Engineer: The target is flavin prenyltransferase UbiX: MVRRLIIGISGASGFQYGVKALELLRAQDVETHLVVSKGAEMARASETAYARDEVYALADFVHPIGNIGACIASGTFKTDGMLVAPCSMRTLASVAHGFGDNLLTRAADVVLKERRRLVLMVRETPLNLAHLDNMKRVTEMGGVVFPPVPAMYRKPQTADDIVAHSVAHALSLFGIDTPDSAEWQGMAD

The starting antibody Fv is: VH: EVQLLQSGAELVRPGALVKLSCKASGFTFTRYEVHWVKQRPEQGLEWFGWITLRNGIAIYDPKFQGKASITADTSSNTAYLQLSSLTSEDTAVYYCAGKGHKNYPENYWGQGTSVTVSS VL: DVLMTQTPLSLPVSLGDQASISCRSSQSLLSSFSLLFFEWYLQKPGQSPKLLIYKLSKLFSGVPDRFSGSGSGTDFTLKISRVEAEDLGVYYCFQDLGFLVTFGGGTKLEIK

Predicted starting complex, target first:
């Protein structure tokens, strides 16, 4: 049976987190449903070398941000949840307060109401009170707030290693294992 | 069971256009990637692009962008490769390959289509 | 650009010998996750390529266990513990990251 996962990319720095999720999921028996916010499209175009079609080709289905009639906007379309990578503070706030004014935030809202796993890779530093309150509220709602903090104990050799490790860990929260998502075995020696 | 059946050999003149087909059978491969691979006589394999049958979005090696156009028709489970402005460098066997998820890989190759560009 | 360099270009063997084929990436551009997309193919004369190994070390369905794959970083190895006649042909390493896809140059395994 094919599993389904929604991948949202919002307008925070770190578009490559979403791309990495799509790359890793190509190695998995997972049907991917991609939605990219307008802010994320601008970040891709101005901050990365990724062409739009290169990213979209990695997903099984791509849903335009304005298409509120897409299948992922309905609770009757069964999924294993949603990863938002990266998650902007605007998207975090919208989710915390139930504002489903575009497809990305609507899909997240549906995932929460259906009691499915929602993981938000929030990317902001430093944090203010509103950011913290919204993170707390999403956590209380059953969402997972997942800042992509580097796991330096894995001795990453490149920035891509850091991104890949963070994304692999986030995917493991959906029960999707990659070789590099194995649990830390402690300080051996 | 998935089979990939490619169109027949082509003999074409320089500057011409040719369209090759790769027909998949089997309805179980909705996440099926179709890769196109070139092999010149006595030379190695050279990947130049892929497409999924579901979203219709193609990826190309930059060396082949403008030379190759990869499309798909999901209603007939057929991928197409169109080659334009043919030269002698385009004389090769062209394979299509169907690839699935790598956790339980599906890996099927067409028999190849020979394209000969003669002046 | 990532280049996949295979050595040797030709590997003459006797039947029953152990064979070892190397593939080296020109750059360490990829994380440890790039190993998930590393594959080995065999092409016999007049035939389409055949997948042998995927995800670096996993045997494809129907491939005998005399084949094994290993590697890390930029260096990858295919081993055949006891070469049989049906193993002869050209071996290719392959890396597929969706938009970064390339074959190695090939290694011909042949009887000396």
């Amino acid at each position: 049976m094919v599993r389904r996962l929604i991948i949202g990319i919002s307008g925070a720095s770190g578009f490559q987190y979403g791309v990495k999720a799509l790359e890793l999921l190509r190695a998995q028996d997972v049907e991917t449903h991609l939605v990219v916010s307008k802010g994320a499209e601008m970040a891709r175009a101005s901050e990365t070398a990724y062409a739009r079609d290169e990213v979209y080709a990695l997903a099984d289905f791509v849903h335009p941000i304005g298409n509120i009639g897409a299948c992922i906007a309905s609770g009757t379309f069964k999924t294993d949840g949603m990863l938002v990578a990266p998650c902007s503070m605007r998207t975090l706030a919208s989710v915390a307060h139930g504002f489903g004014d575009n497809l990305l935030t609507r899909a997240a809202d549906v995932v929460l109401k259906e009691r499915r796993r929602l993981v938000l890779m929030v990317r902001e530093t430093p944090l203010n009170l509103a950011h913290l309150d919204n993170m707390k509220r999403v956590t209380e709602m059953g969402g997972v707030v997942f800042p992509p903090v580097p796991a330096m104990y894995r001795k990453p050799q490149t920035a891509d290693d850091i991104v890949a490790h963070s994304v692999a860990h986030a995917l493991s929260l959906f029960g999707i294992d990659t070789p590099d998502s194995a649990e830390w075995q402690g300080m051996a020696d | 069971e998935v089979q990939l059946l490619q169109s027949g050999a082509e003999l074409v003149r320089p500057g011409a256009l040719v369209k090759l087909s790769c027909k998949a059978s089997g309805f179980t491969f909705t996440r099926y990637e179709v890769h196109w691979v070139k092999q010149r006589p006595e030379q190695g394999l050279e990947w130049f692009g892929w497409i999924t049958l579901r979203n219709g979005i193609a990826i190309y090696d930059p060396k082949f962008q403008g030379k190759a156009s990869i499309t798909a028709d999901t209603s007939s489970n057929t991928a197409y490769l169109q080659l334009s402005s043919l030269t002698s460098e385009d004389t090769a066997v062209y394979y299509c390959a169907g690839k699935g998820h790598k956790n339980y890989p599906e890996n099927y190759w067409g028999q190849g289509t020979s394209v000969t560009v003669s002046s | 650009d990532v280049l996949m360099t295979q050595t040797p270009l030709s590997l003459p063997v006797s039947l029953g010998d152990q064979a070892s084929i190397s593939c080296r990436s020109s750059q360490s551009l990829l994380s440890s996750f790039s190993l998930l997309f590393f594959e080995w193919y065999l092409q016999k004369p007049g035939q389409s390529p055949k997948l042998l190994i995927y995800k670096l070390s996993k045997l494809f369905s129907g491939v005998p266990d005399r084949f094994s794959g290993s590697g890390s970083g930029t260096d990858f190895t295919l081993k055949i513990s006891r070469v049989e006649a049906e193993d002869l042909g050209v071996y290719y390493c392959f890396q597929d990251l969706g938009f970064l896809v390339t074959f190695g140059g090939g290694t011909k395994l042949e009887i000396k």

How does it sit?

Analyst: Every structure and outcome here is a computed prediction, untested by experiment. H: and L: mark the heavy and light chains, each numbered sequentially; unprefixed residues are the target's.

H:Glu33 and L:Asp96 form salt bridges with Arg26. CDR-H2 lies against the helix bearing Tyr56 and Ala57, CDR-H3 meets Arg26 through Asp29, and CDR-L1 reaches Leu24, Ala164 and the loop around Pro179.

Engineer: The opening round pairs H:I57V with H:H101Y. H:Ile57 rests on Asp53, Tyr56 and Ala57; H:His101 touches Asp29 and hydrogen-bonds to the Arg26 and Gln28 backbones. True or false: predicted binding falls below the parent's.

Analyst: True, so the parent stays. No reliable pose emerges, leaving no contacts to show which mutation is responsible.

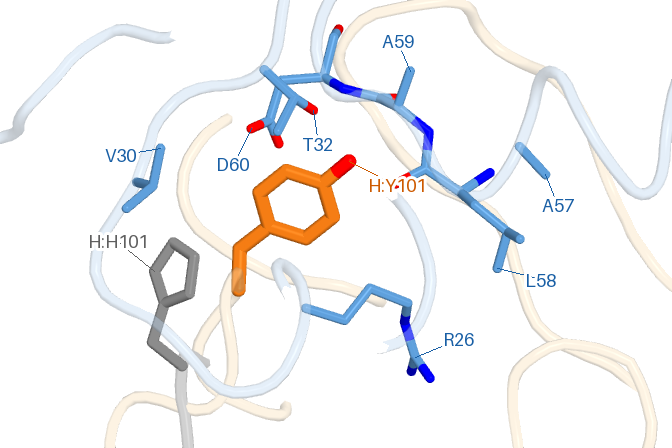
H:H101Y overlaid on the parent's pose near Arg26, Val30 and Asp60, with the old side chain gray, the new orange and target residues blue. The close-ups each come from a single predicted structure, whose polar contacts are dashed; only those that persist from model to model count as bonds in the text.

Engineer: H:Y104P replaces a CDR-H3 tyrosine with no stable target contact. Is the predicted effect on affinity enhancing, neutral or detrimental?

Analyst: Strongly enhancing, and this becomes the parent. Proline makes no lasting contact either, but L:Leu30 now meets Asp160, and L:Asp96 adds a backbone hydrogen bond to Arg26. Proline restricts the backbone, so it may hold the loop in a favorable shape.

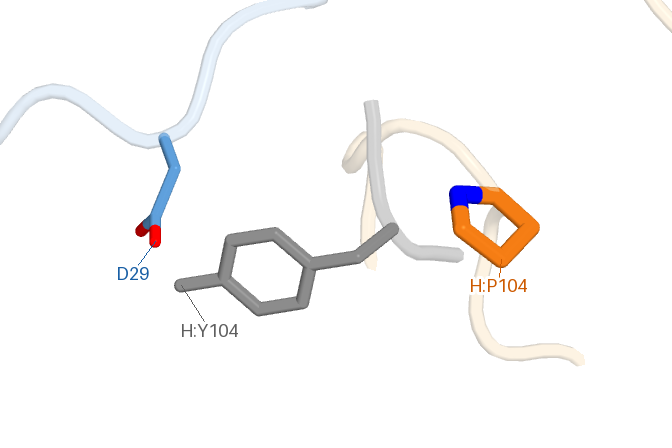
H:Y104P, shown with Asp29.

Engineer: L:Leu30 touches Asp160, while L:Phe33 nestles against Leu24, Ala164, His165, Pro179 and Asp180. Do L:L30V and L:F33Y together weaken predicted binding?

Analyst: No, it is about unchanged, and the parent stays. Valine loses Asp160, and tyrosine keeps only Leu24 and Ala164, suggesting that the lost contacts are dispensable.

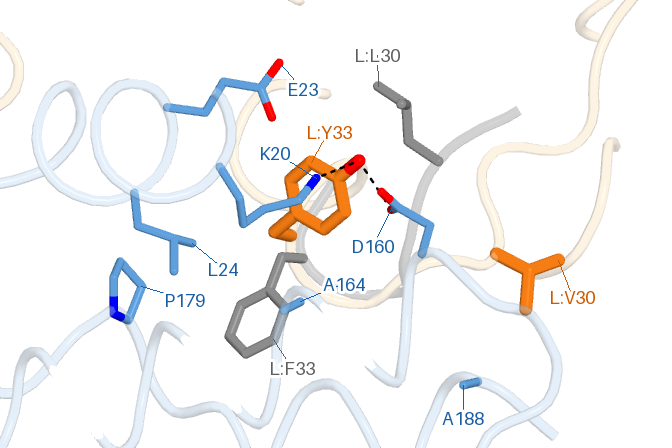
L:F33Y and L:L30V, with Leu24, Asp160 and Ala164.

Engineer: H:I57S and H:K102H change the isoleucine on Asp53, Tyr56 and Ala57 and a lysine now against Asp29. True or false: modelled binding no longer matches the parent's.

Analyst: False; it is about equal, and neither is kept. Serine retains only Ala57, and histidine grazes Asp29. New contacts elsewhere, including H:Trp50 with Leu58, may compensate.

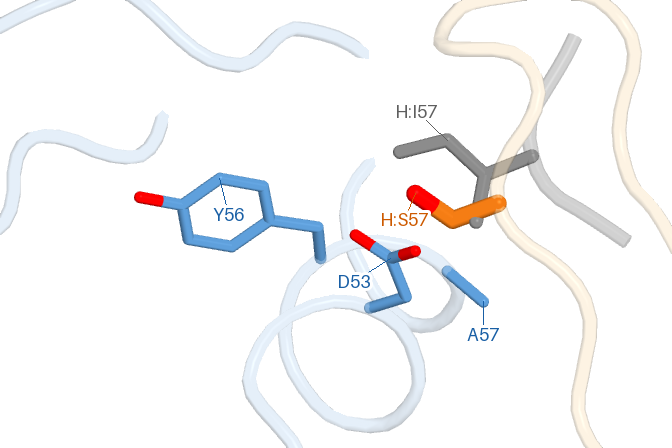
H:I57S, with Asp53, Tyr56 and Ala57.

Engineer: H:E33D shortens a salt-bridge partner of Arg26, and L:F33L replaces the ring between Leu24 and Pro179. How would you classify the predicted effect on affinity?

Analyst: Severely detrimental. H:Asp33 still bridges to Arg26, and L:Leu33 touches Lys20, Leu24 and Ala164, but L:Asp96 loses its salt bridge and hydrogen bond to Arg26. The shorter acid may draw the arginine away from the light chain, though this round cannot separate the mutations.

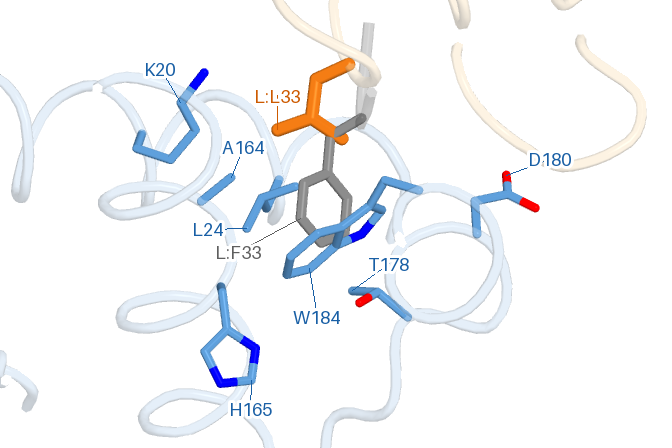
L:F33L, with Lys20, Leu24 and Ala164.

Engineer: H:Thr52 only brushes Ala57, and L:Leu30 leans on Asp160. Do H:T52D and L:L30Y make a weaker binder?

Analyst: Yes, far weaker in the prediction, with no dependable pose. An added acid near Asp60 or extra bulk near Asp160 could be unfavorable, but no contacts support either guess.

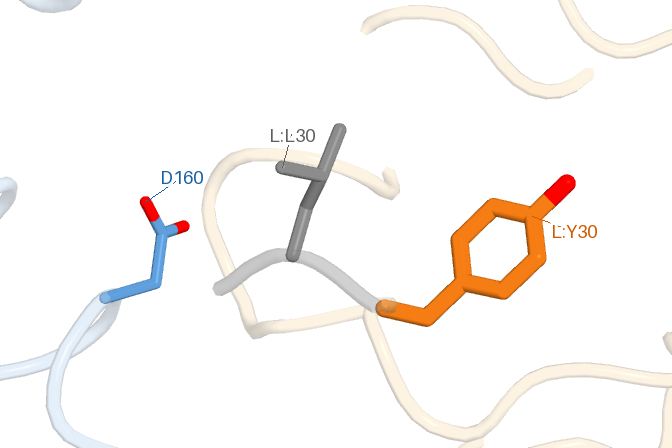
L:L30Y overlaid on the parent's pose, with Asp160.

Engineer: L:F33E alone puts an acid where the ring meets Leu24, Ala164 and the Pro179 loop. True or false: it binds less well than the parent.

Analyst: True, as modelled. Glutamate scarcely reaches Leu24, and L:Leu36 loses Pro179. A negative charge probably suits this partly hydrophobic patch poorly, especially with Glu23 and Asp180 nearby.

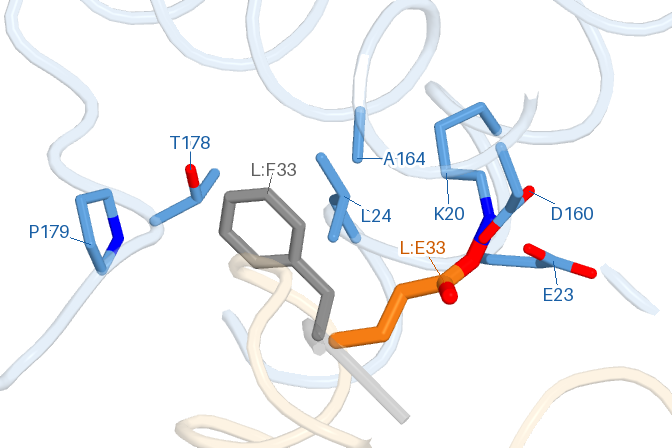
L:F33E, with Glu23, Leu24 and Pro179.

Engineer: L:D96S changes the CDR-L3 residue holding Arg26 by a salt bridge and a backbone hydrogen bond. Enhancing, neutral or detrimental?

Analyst: Detrimental to predicted affinity. The backbone bond survives and L:Gly98 adds another, but the salt bridge is gone. Neutral hydrogen bonds apparently cannot replace the charge pairing.

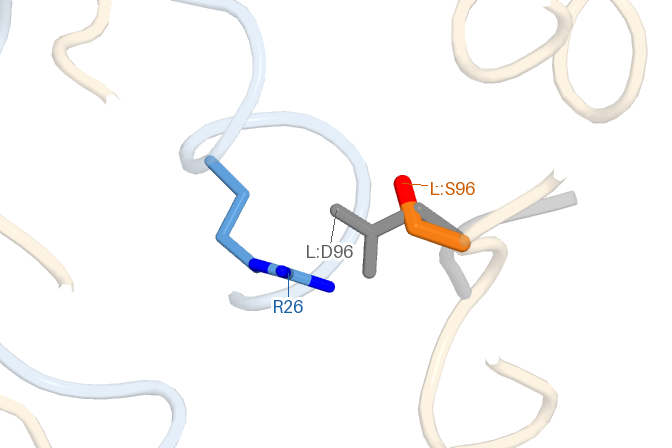
L:D96S, with Arg26.

Engineer: H:Arg54 lies against Phe61, and L:Leu36 against Pro179. Do H:R54H and L:L36G weaken the binder?

Analyst: Yes, computed binding is weaker. Histidine meets Asp60 instead, and glycine hardly reaches Pro179. Losing either leucine's nonpolar surface or a positive charge near Asp60 could explain it.

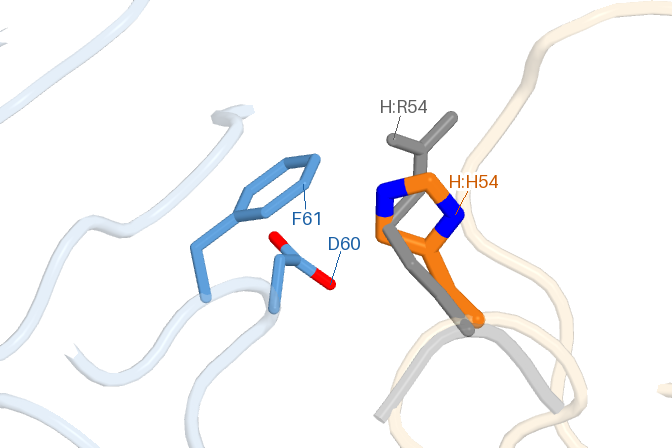
H:R54H, with Asp60 and Phe61.

Engineer: L:F33M swaps the ring on Leu24, Ala164 and the Pro179 loop for a flexible chain. True or false: predicted binding drops.

Analyst: False; it stays about level, and the parent remains. Methionine touches Glu23, while L:Leu36 gains Ala27 and L:Phe99 gains Val19. An aromatic ring seems unnecessary here if the replacement is hydrophobic.

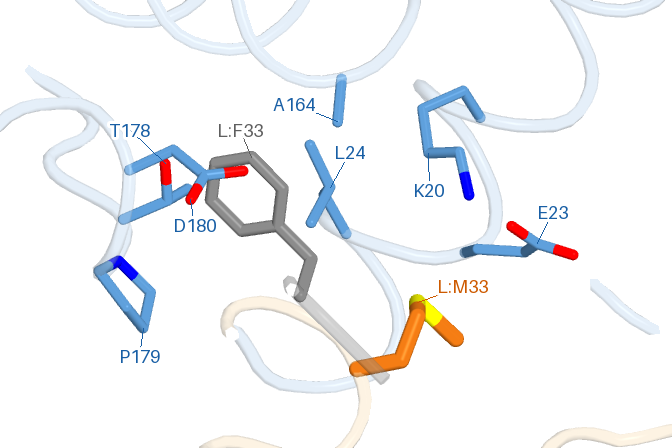
L:F33M, with Glu23, Leu24 and Ala164.

Engineer: H:Arg31 pairs with Asp60 and hydrogen-bonds to the Val30 backbone; H:Asn55 bonds to the Tyr56 and Ala59 backbones. How do you classify H:R31K with H:N55Y?

Analyst: Roughly neutral for predicted affinity, so neither carries forward. Lysine keeps those partners and adds Leu25 and Arg26, while tyrosine lies on Glu31, Asp60 and Phe61. The pose shifts, and gains along CDR-H1 may offset packing lost by H:Trp50 and H:Ile57.

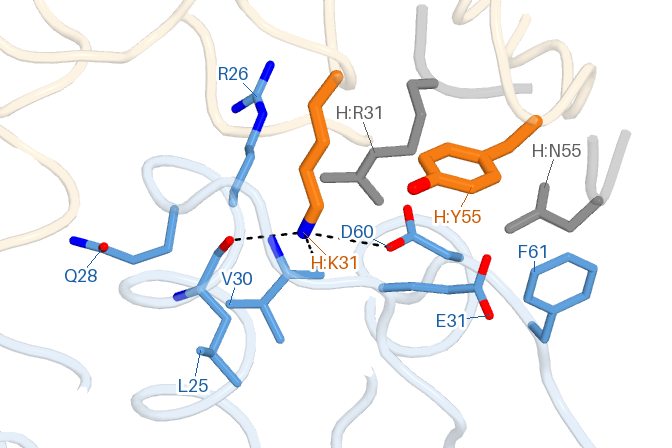
H:R31K and H:N55Y, with Leu25, Val30, Asp60 and Phe61.

Engineer: L:L36I alters the branching of the leucine on Pro179. Does it weaken binding?

Analyst: No, expected binding is much the same, and the parent stands. Isoleucine still covers Pro179, which seems to accept either shape.

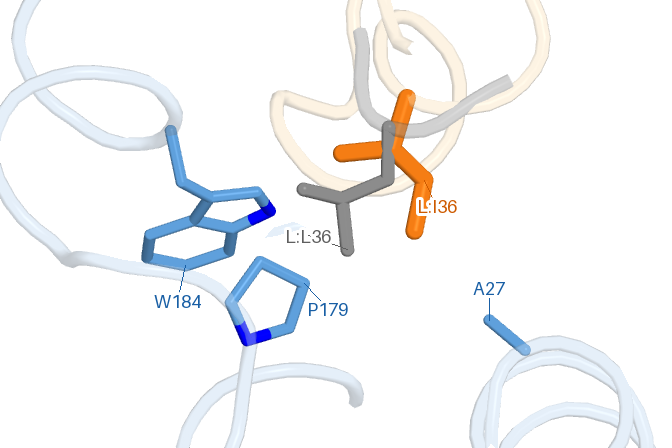
L:L36I, with Ala27, Pro179 and Trp184.

Engineer: H:I57L makes the reverse swap against Asp53, Tyr56 and Ala57. True or false: it falls short of the parent.

Analyst: False; it is predicted to bind about as well, though it is not kept. Leucine reaches the same residues, suggesting that exact shape matters little here.

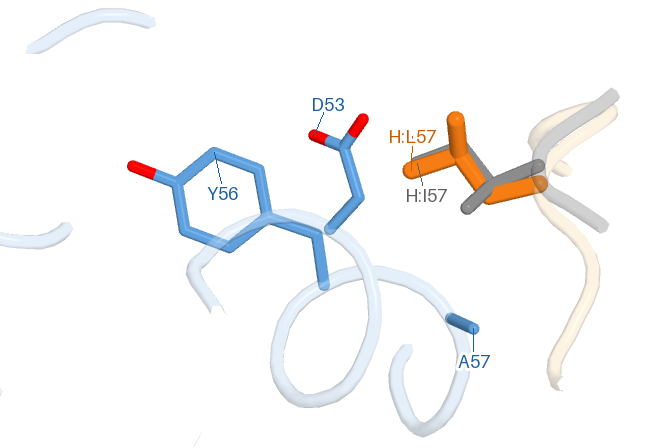
H:I57L, with Asp53, Tyr56 and Ala57.

Engineer: H:N55K replaces the asparagine bonded to the Tyr56 and Ala59 backbones, and L:F33Y adds a hydroxyl to the ring by Leu24 and Ala164. Enhancing, neutral or detrimental?

Analyst: Detrimental to computed affinity. Lysine keeps those bonds and adds one to the Ala57 backbone, while tyrosine bonds to Lys20 and Asp160. L:Leu30 loses Asp160 and L:Phe99 loses Glu23, but the contacts do not clearly explain the decline.

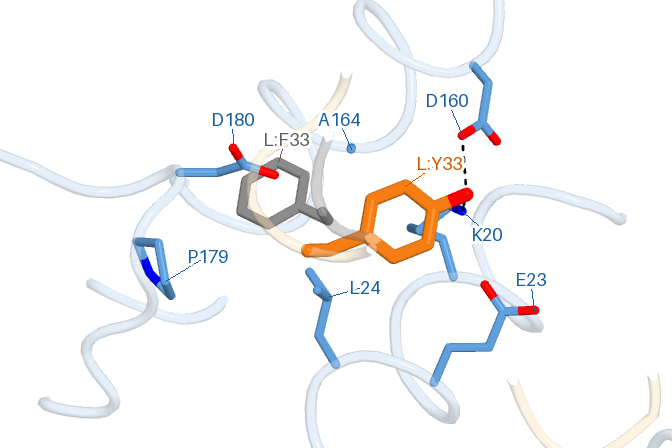
L:F33Y, with Lys20, Leu24 and Asp160.

Engineer: H:T52V changes the threonine skimming Ala57, and L:F33L the ring spanning Leu24, Ala164 and the Pro179 loop. Is this binder weaker?

Analyst: No, it is predicted to be stronger, and both mutations join H:Y104P in the parent. Valine still only skims Ala57, and leucine touches Glu23. L:Leu36 gains Ala27, L:Phe37 gains Arg26, and H:Lys102 bonds to the Val30 backbone. Closer seating around Arg26 may explain the gain, though neither mutation can be credited alone. L:F33L also belonged to the much poorer pair with H:E33D, so its context seems to matter.

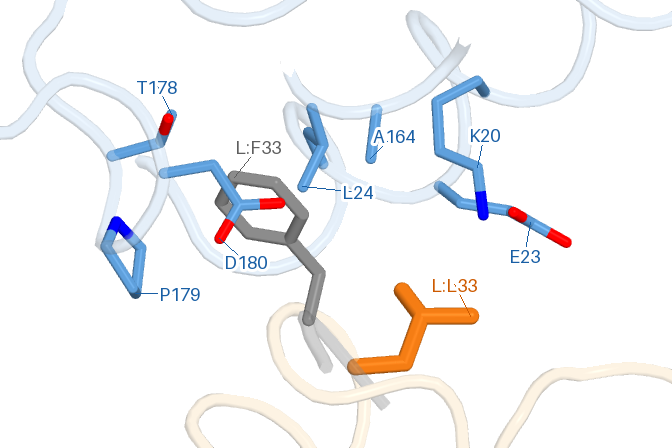
L:F33L, with Glu23, Leu24 and Pro179.

Engineer: H:V52N puts an amide where valine just grazes Ala57. True or false: it no longer binds as well as the parent.

Analyst: False; predicted binding improves, and it is kept. Asparagine hydrogen-bonds to the Ala57 and Ala59 backbones, and H:Arg54 settles against Asp60. The amide probably satisfies backbone groups that valine cannot bond to and threonine did not engage.

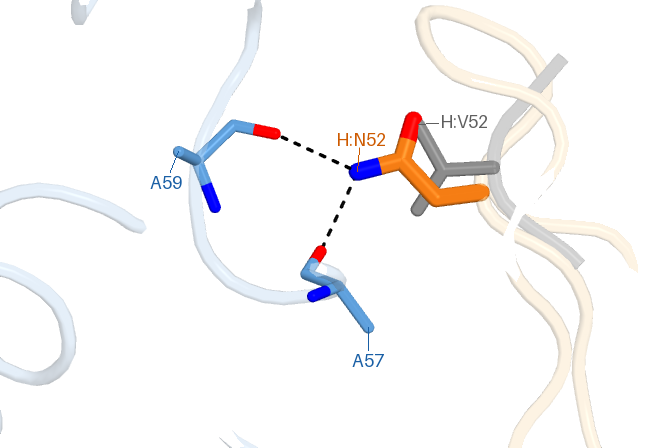
H:V52N, with Ala57 and Ala59.

Engineer: Which design comes out best overall?

Analyst: That one, carrying H:T52N, H:Y104P and L:F33L relative to the start. It is predicted to bind far better than the starting design, with a confidently modelled interface.

Its sequence is: VH: EVQLLQSGAELVRPGALVKLSCKASGFTFTRYEVHWVKQRPEQGLEWFGWINLRNGIAIYDPKFQGKASITADTSSNTAYLQLSSLTSEDTAVYYCAGKGHKNPPENYWGQGTSVTVSS VL: DVLMTQTPLSLPVSLGDQASISCRSSQSLLSSLSLLFFEWYLQKPGQSPKLLIYKLSKLFSGVPDRFSGSGSGTDFTLKISRVEAEDLGVYYCFQDLGFLVTFGGGTKLEIK

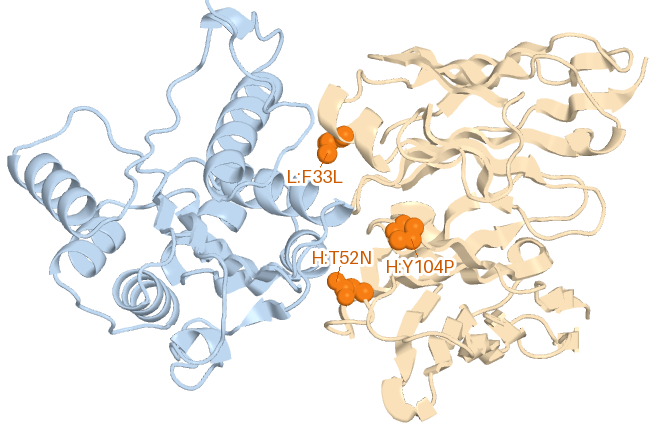
The whole final complex, with the target pale blue, the binder pale orange and side chains differing from the start as orange spheres.

Engineer: What does this target want from a binder?

Analyst: The predictions favor Arg26 held between two acids, H:Glu33 and L:Asp96, with H:His101 and L:Phe37 alongside. They favor neutral amides, H:Asn52 and H:Asn55, against the backbone from Tyr56 to Ala59, flanked by hydrophobic H:Trp50, H:Ile57 and H:Ile59, with H:Arg54 pairing with Asp60. H:Pro104 helps greatly without steady contact. On the light chain, they favor nonpolar side chains at L:33 and L:36, with some freedom of shape, as at H:57.

They argue against an acid at L:33 or removing the charge at L:96. Shortening H:Glu33, aspartate at H:52, histidine at H:54, lysine at H:55, glycine at L:36 and tyrosine at L:30 or H:101 also warrant caution, though each appears only alongside another mutation.